Q: The target is ACR, from Archaea: MDFEFSYNGKRLSLDVKRLGKFSRGIGLMFKSSPKILLFDFGREVNLSIHSYFVFFPFLAFWLDDKNRVLDWKIVRPFESGIRPHVHYRRLVEVPLTEENRKIELFFRRQGKV

The starting binder is a nanobody, numbered sequentially along its chain: QVQLVESGGGLVQAGGSLRLSCAASGSISTPKIMGWYRQAPGKERELVAAITIGGITQYADSVKGRFTISRDNAKNTVYLQMNSLKPEDTAVYYCNFRLDYSRFYIEGENQYWGKGTPVTVSS

This is the structural model for those sequences.
């Protein structure tokens, strides 16, 4: 599905797979051909994530209720305790593959310097 | 309440081997993921190895080929066979049980931590 969001006043769109409640628990775990995933919690949350049994790095970005980017991180396999500095409503996970390089570079150019 | 109890730590010379064990002291559901972490003084805790209920494993690059994780689901016990030990492996080793696969969690919920077992590898 096409998912619209904004970061630093710029609007973007991604083709994402929206997950149901049951699928949210696994996400990118055990995937060999991963898609961009959207997690919509339906409320404001303060949850950590882990990347156990995720075998590739991915971009995580957290969103508020208006789909504005609150924070983002590059997550490597085999990490835990990963969370943004604020509460959030949605999370998008973008596998760092060649087809996703354009969005990866967009976020890196925004910088956290 | 439920406590995880590690055993098998101690002092060993470089090149030696140790086998760590960790079991729950109470009744719990069979964990979906069992894992080993370690923390050296002044460093962050790091994941060493993890194993699913179905036997899928993952290792930190620093221990691949030297360490082997295994589990006994009937006993809710996880093991870490540590071979070819190096001084850099010196740390307190902790086991962690996660009761579900959820990638989204509140720290401490649906999981248990051991108190840790010290491992010292002398040169």
């Amino acid at each position: 599905m096409d998912f619209e969001f904004s970061y630093n006043g710029k609007r973007l769109s991604l083709d994402v797979k929206r997950l149901g409640k049951f699928s949210r628990g696994i996400g990118l775990m055990f995937k060999s051909s991963p898609k961009i995933l959207l997690f919509d919690f339906g409320r404001e949350v303060n949850l950590s994530i882990h990347s156990y049994f995720v075998f590739f790095p991915f971009l995580a970005f957290w969103l508020d209720d208006k789909n504005r980017v609150l924070d983002w991180k590059i997550v490597r396999p085999f990490e835990s305790g990963i969370r943004p500095h604020v509460h959030y409503r949605r999370l998008v996970e973008v596998p760092l593959t060649e087809e996703n390089r354009k969005i990866e570079l967009f976020f890196r150019r925004q910088g956290k310097v | 309440q439920v406590q995880l109890v590690e055993s098998g730590g101690g002092l060993v010379q470089a090149g030696g081997s140790l086998r760590l064990s960790c079991a729950a002291s109470g009744s719990i559901s069979t964990p979906k993921i069992m894992g080993w972490y370690r923390q050296a003084p002044g460093k962050e805790r790091e994941l060493v190895a993890a194993i699913t209920i179905g036997g899928i494993t993952q290792y930190a690059d620093s221990v691949k080929g030297r360490f082997t994780i295994s589990r006994d689901n009937a006993k809710n016990t996880v093991y870490l066979q540590m071979n070819s030990l190096k001084p850099e492996d010196t740390a307190v080793y902790y086991c962690n049980f996660r009761l579900d696969y959820s990638r989204f969690y509140i720290e401490g919920e649906n999981q248990y931590w051991g108190k840790g077992t010290p491992v010292t590898v002398s040169s």

A: All structures and binding effects discussed here are predicted by computation, not measured.

Q: What does I33L+Y59I+R98E do to the binder?

A: It is expected to hurt badly, leaving no reliable binding pose. Beforehand, I33 in CDR1 rests against target Y52 and F53, R98 in CDR3 also meets target Y52, and Y59 in CDR2 grazes target F78. Reshaping one side chain and reversing another's charge may disturb this aromatic patch, but their effects cannot be separated.

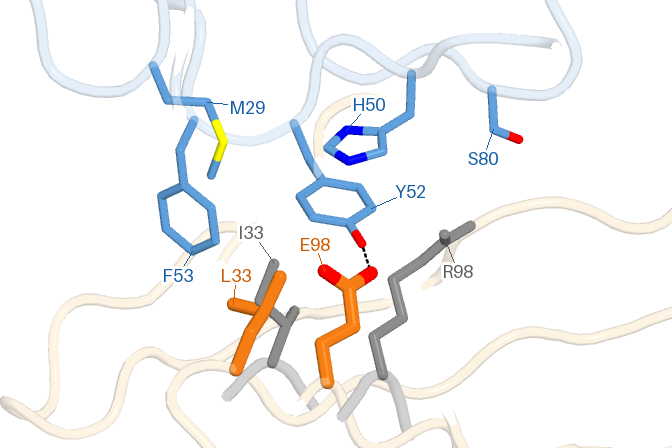
I33L and R98E near target Y52 and F53, with old side chains gray, new ones orange and target residues blue. The close-ups each come from a single predicted structure, whose polar contacts are dashed; only those that persist from model to model count as bonds in the text.

Q: How does T52S+E107D+Q111N fare?

A: This set is expected to hurt severely, and no convincing complex forms. T52 in CDR2 lies against target F30 and F53, while in CDR3, E107 only brushes target S48 and G81, and Q111 has no lasting contact. The contacts do not explain so large a loss from such mild shortenings.

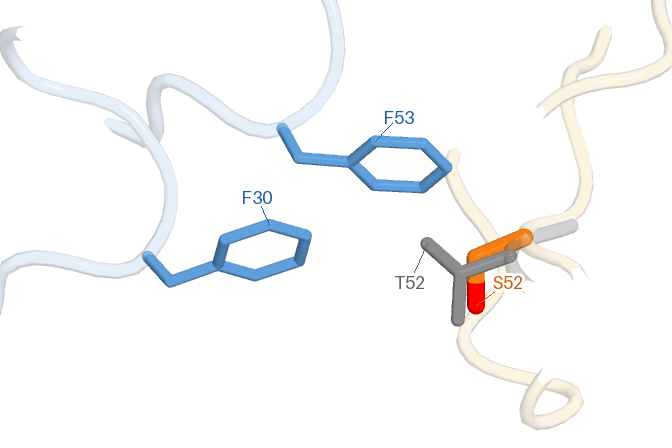
T52S beside target F30 and F53.

Q: What about Y59W+R103K+Y105F?

A: Little change is expected, but the binder adopts a different pose. Originally, R103 in CDR3 forms a salt bridge with target E93 and backbone hydrogen bonds with G25 and H50, while binder Y105 lies along target S48 to H50. Now K103 pairs with target D15 and E99, F105 bonds to the backbone of target S13, and W59 has no stable partner. The tie therefore says little about the original site, and the start remains the running best.

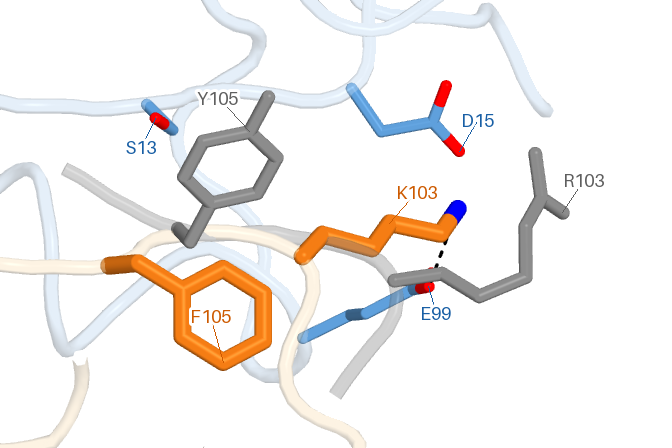
R103K and Y105F near target S13, D15 and E99, with the old binder laid onto the new pose.

Q: And T52M+R103L+F104V?

A: They are expected to hurt greatly, with no dependable pose. Binder F104 normally fills a largely hydrophobic pocket lined by target R24, F39, F41, L47, I49 and L91. Valine probably underfills it, leucine cannot keep R103's salt bridge, and methionine adds bulk beside target F30 and F53. Any of these could contribute.

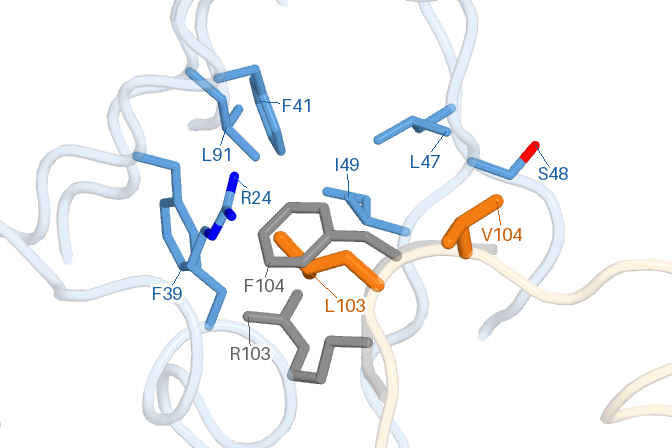
R103L and F104V near target F39, F41, I49 and L91.

Q: What happens with Y59F+R98K+R103H?

A: The combination is expected to hurt substantially, and the pose becomes uncertain. Histidine is shorter than R103 and usually neutral, so it seems poorly suited to reaching past target I26 and M29 to E93. However, the binder residues beside target F78 and Y52 change too.

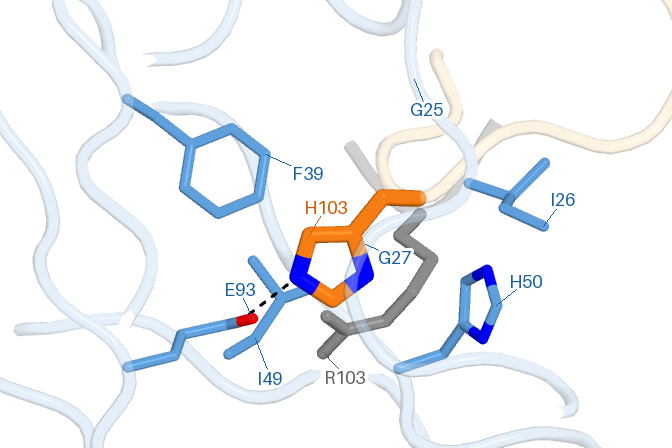
R103H near target G25, I26, H50 and E93.

Q: How does R98L+F104I+E107S compare?

A: It is expected to hurt a great deal, with no credible placement on the target. Isoleucine keeps position 104 hydrophobic but lacks the broad ring that spans the pocket around target F39 and F41. That is one plausible cause, alongside losing the charges of binder R98 and E107.

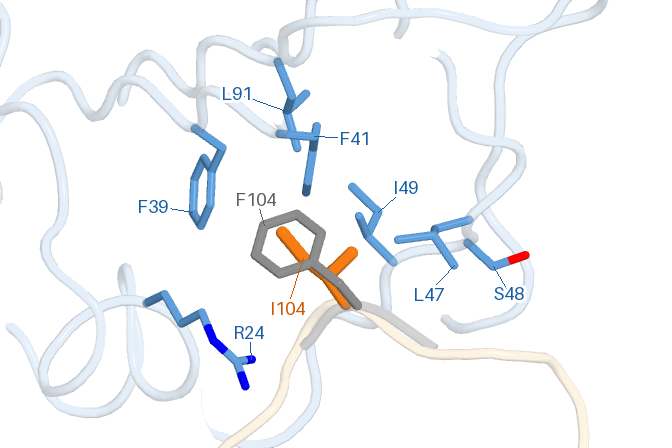
F104I among target F39, F41, L47, I49 and L91.

Q: What comes of R98P+Y101F+F104S?

A: This is expected to hurt, although a pose survives. Binder S104 retains only target L47 from the pocket, and P98 no longer reaches target Y52. In CDR3, F101 adds target H50, Y52 and F53 to the M29 contact that tyrosine makes, and binder E107 settles against target S48. These gains apparently fail to offset the losses.

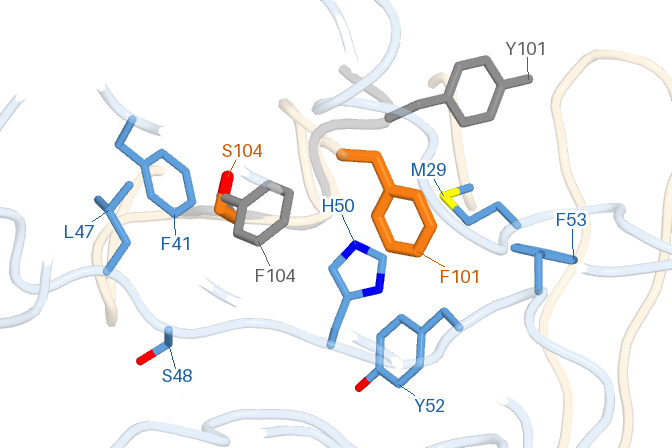
F104S and Y101F near target L47, M29, H50, Y52 and F53.

Q: What is the effect of Q58E+Y105D+E107D?

A: These mutations are expected to hurt. Q58 in CDR2 hydrogen-bonds to the backbone of target F53 and lies among F53, F55 and F78, whereas E58 holds none of them, perhaps because a carboxylate suits aromatic surroundings poorly. Binder D105 keeps its backbone bond to target S48 but loses the ring's packing and the bond to G81. D107 has no steady partner.

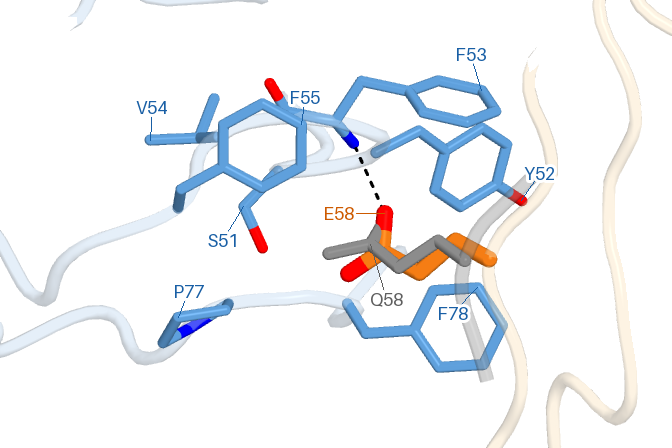
Q58E near target F53, F55 and F78.

Q: How about I56V+R98A+Y101M?

A: That trio is expected to hurt. In CDR2, V56 loses isoleucine's contacts with target F30 and F53, and binder M101 trades target M29 for I26. Target Y52 loses its contacts with binder positions 33, 37, 47 and 98, including the hydrogen bond from framework Y37. The smaller side chains seem to leave the aromatic patch less well covered.

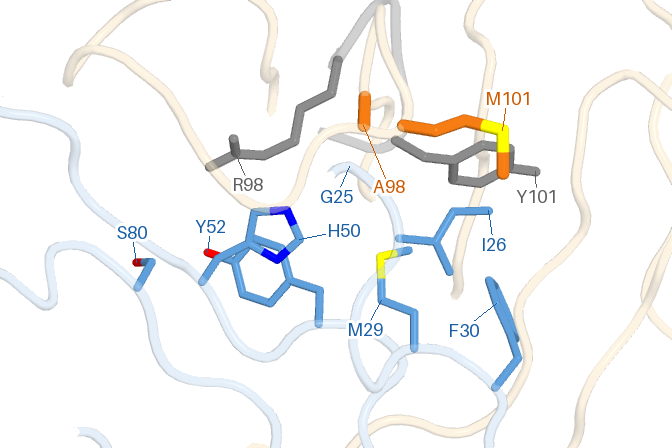
Y101M and R98A near target I26, M29 and Y52.

Q: What does Y105G do alone?

A: It is expected to hurt severely, and no trustworthy pose remains. Binder Y105 pairs its backbone with target S48, packs along S48, I49 and H50, and hydrogen-bonds to the backbone of G81. Glycine could still pair through its backbone, so the missing side chain and added flexibility are the likely problems.

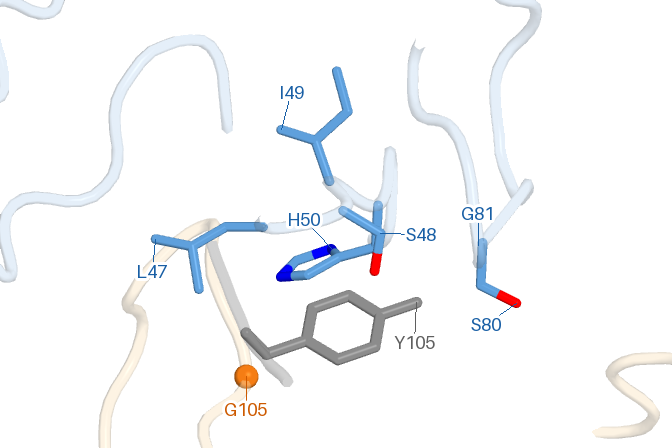
Y105G beside target S48, I49, H50 and G81.

Q: And I106R?

A: It is expected to make little difference, so it is not kept. This CDR3 position touches target L47 with either side chain, arginine presumably using its hydrocarbon stem. The new positive charge sits near target R43, which could repel it, yet no net penalty appears.

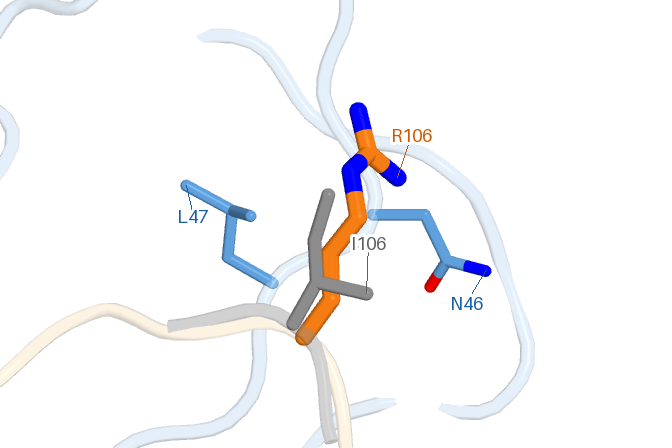
I106R beside target N46 and L47.

Q: What does I51T+T52S+S102N bring?

A: It is expected to help, and it becomes the running best. The mutated binder residues keep their partners: T51 grazes target F53, S52 meets F30 and F53, and N102 makes a backbone hydrogen bond to H50. Elsewhere, binder I56 gains target F55 and framework L47 gains target E79, while binder Y37 stops packing against target Y52. The binder may be seating slightly differently, but no single mutation can take the credit.

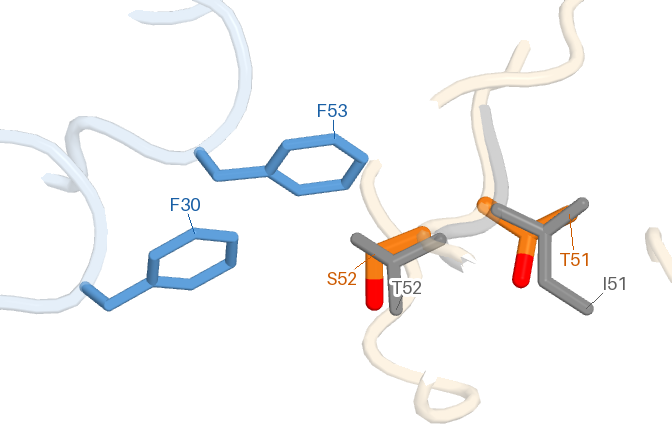
T52S and I51T near target F30 and F53.

Q: From that design, what does T51I+N102S+Q111N do?

A: It is expected to hurt badly, leaving the pose unresolved. It restores the starting residues beside target F53 and H50, keeps binder S52, and shortens Q111, which has no regular target contact. Round 2 also combines S52 with N111 and loses its pose, but neither round isolates a cause.

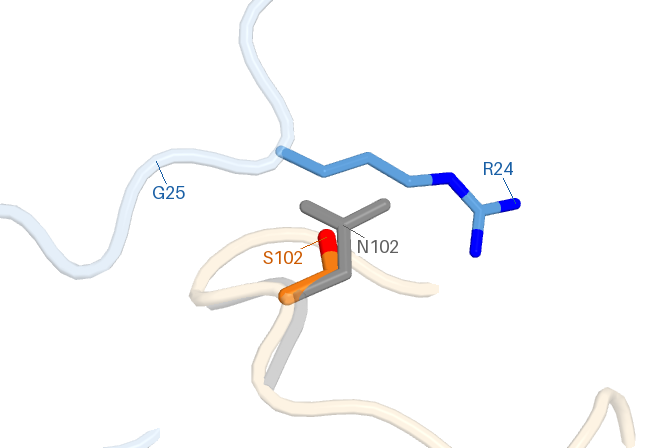
N102S near target R24 and G25.

Q: How does S52I fare?

A: On its own, it is expected to hurt. Isoleucine still touches target F30 and F53, but binder I56 loses target F30 and F55, and binder Y101 loses target F30. The extra bulk probably pushes these neighbors away, so a more hydrophobic residue need not improve a hydrophobic patch.

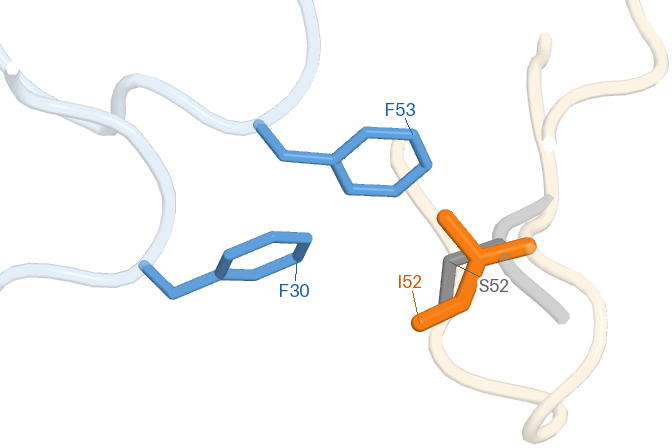
S52I against target F30 and F53.

Q: What does I106R do on the current running best?

A: Here it is expected to help, and it is carried forward with I51T+T52S+S102N. As in round 11, arginine keeps the contact with target L47 and lies near the like charge of target R43. The contacts do not explain the gain, which seems to depend on the accompanying mutations.

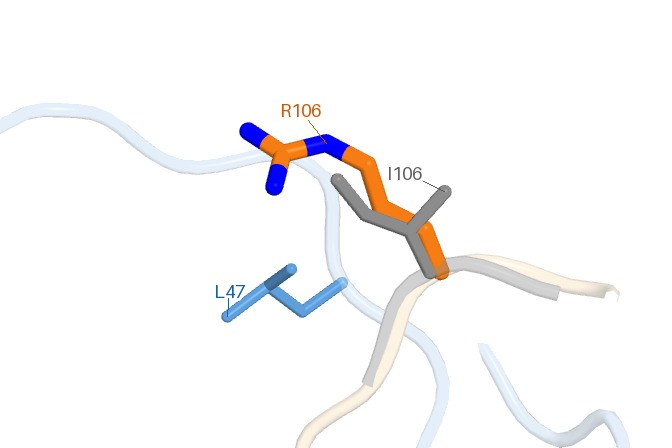
I106R beside target L47.

Q: What about Q58Y?

A: The swap is expected to hurt. In the running best, Q58 hydrogen-bonds to the backbones of target F53 and V54 while packing among F53, F55 and F78. Tyrosine keeps only F78, and binder A50 also loses target F53. Together with round 8, this suggests that the site prefers a neutral amide able to reach the target's backbone.

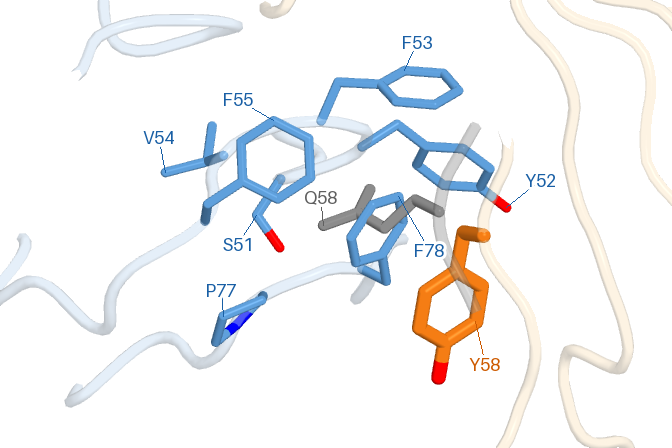
Q58Y near target F53, V54, F55 and F78.

Q: How does T51N+N102F+Y105F turn out?

A: It is expected to hurt greatly. Binder N51 and F102 keep their predecessors' contacts, and F105 still lies along target S48 to H50, but without a hydroxyl it loses the bond to G81. Binder S52 also loses target F30, and the hydrogen bond to target S80 passes from binder Y37 to R98. The hydroxyl may matter in this pose, though the other mutations could share the blame.

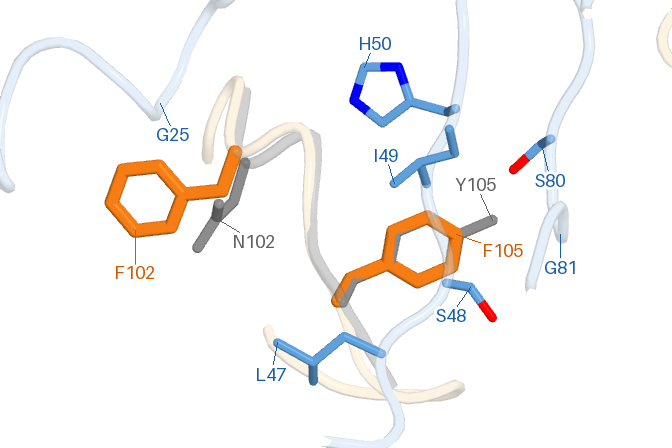
Y105F and N102F near target G25, S48, H50 and G81.

Q: And Y105I?

A: This mutation is expected to hurt substantially. Isoleucine preserves the backbone pairing with target S48 and the contact with H50, but loses the packing along S48 and I49 and the bond to G81. Binder Y101 also loses its backbone bond to target H50. Backbone pairing plus a hydrophobic side chain appears insufficient here.

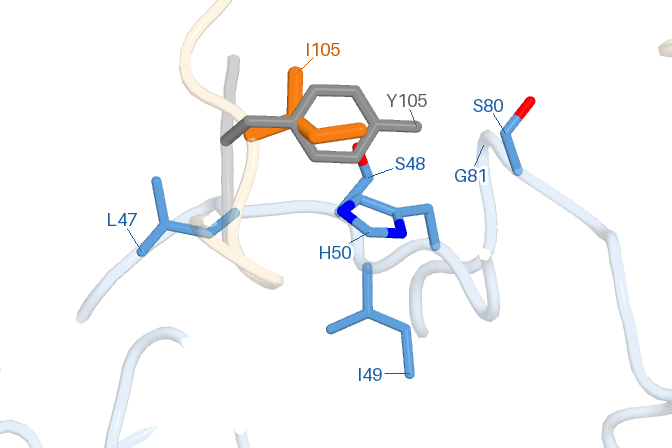
Y105I beside target S48, I49, H50 and G81.

Q: What does E107D do by itself?

A: It is expected to be roughly neutral, so the running best keeps E107. Glutamate hydrogen-bonds to target S48, whereas the shorter aspartate only skims target S48 and R83. That bond seems to contribute little.

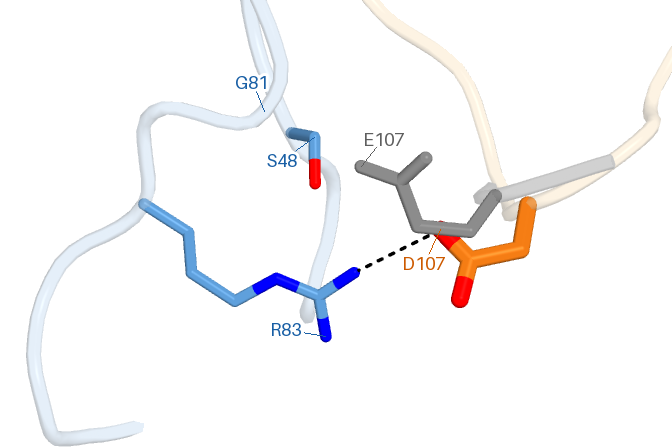
E107D near target S48, G81 and R83.

Q: Which design is best overall?

A: The one carrying I51T+T52S+S102N+I106R, which is predicted to be far better than the start and has a confidently modelled interface: QVQLVESGGGLVQAGGSLRLSCAASGSISTPKIMGWYRQAPGKERELVAATSIGGITQYADSVKGRFTISRDNAKNTVYLQMNSLKPEDTAVYYCNFRLDYNRFYREGENQYWGKGTPVTVSS

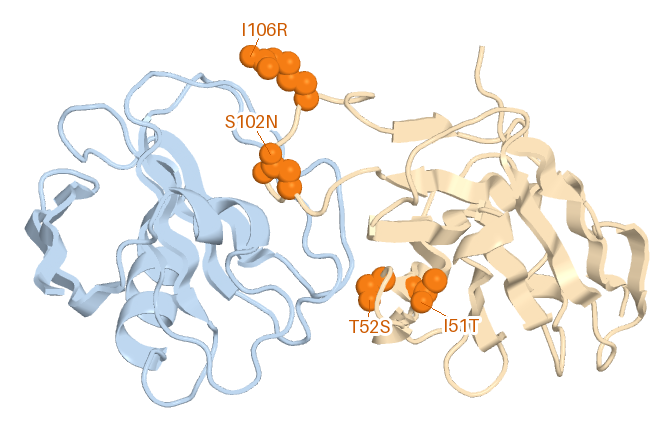
The whole final complex, with the target pale blue, the binder pale orange and side chains that differ from the start as orange spheres.

Q: What does this target want from a binder?

A: The predictions favor a CDR3 that runs along target S48 to H50 with its backbone hydrogen bonds intact. They support tyrosine at binder position 105 most directly, since its ring packs along this stretch and its hydroxyl appears to reach target G81. They also favor a large aromatic at 104 for the pocket around target F39, F41 and L91, and arginine at 103 for target E93, although those positions change only alongside others.

On the target's aromatic patch of F30, Y52, F53, F55 and F78, the predictions favor close coverage by binder I33, Y37, L47, A50, I56, R98 and Y101, with a small residue at 52 and glutamine at 58 to bond to the target's backbone. Binder T51, S52 and N102 are favored as a set, and R106 in their company, while 107 accepts either acidic residue. The predictions argue against bulk at 52, an acid or a ring at 58, a smaller residue at 104, and replacing the tyrosine at 105.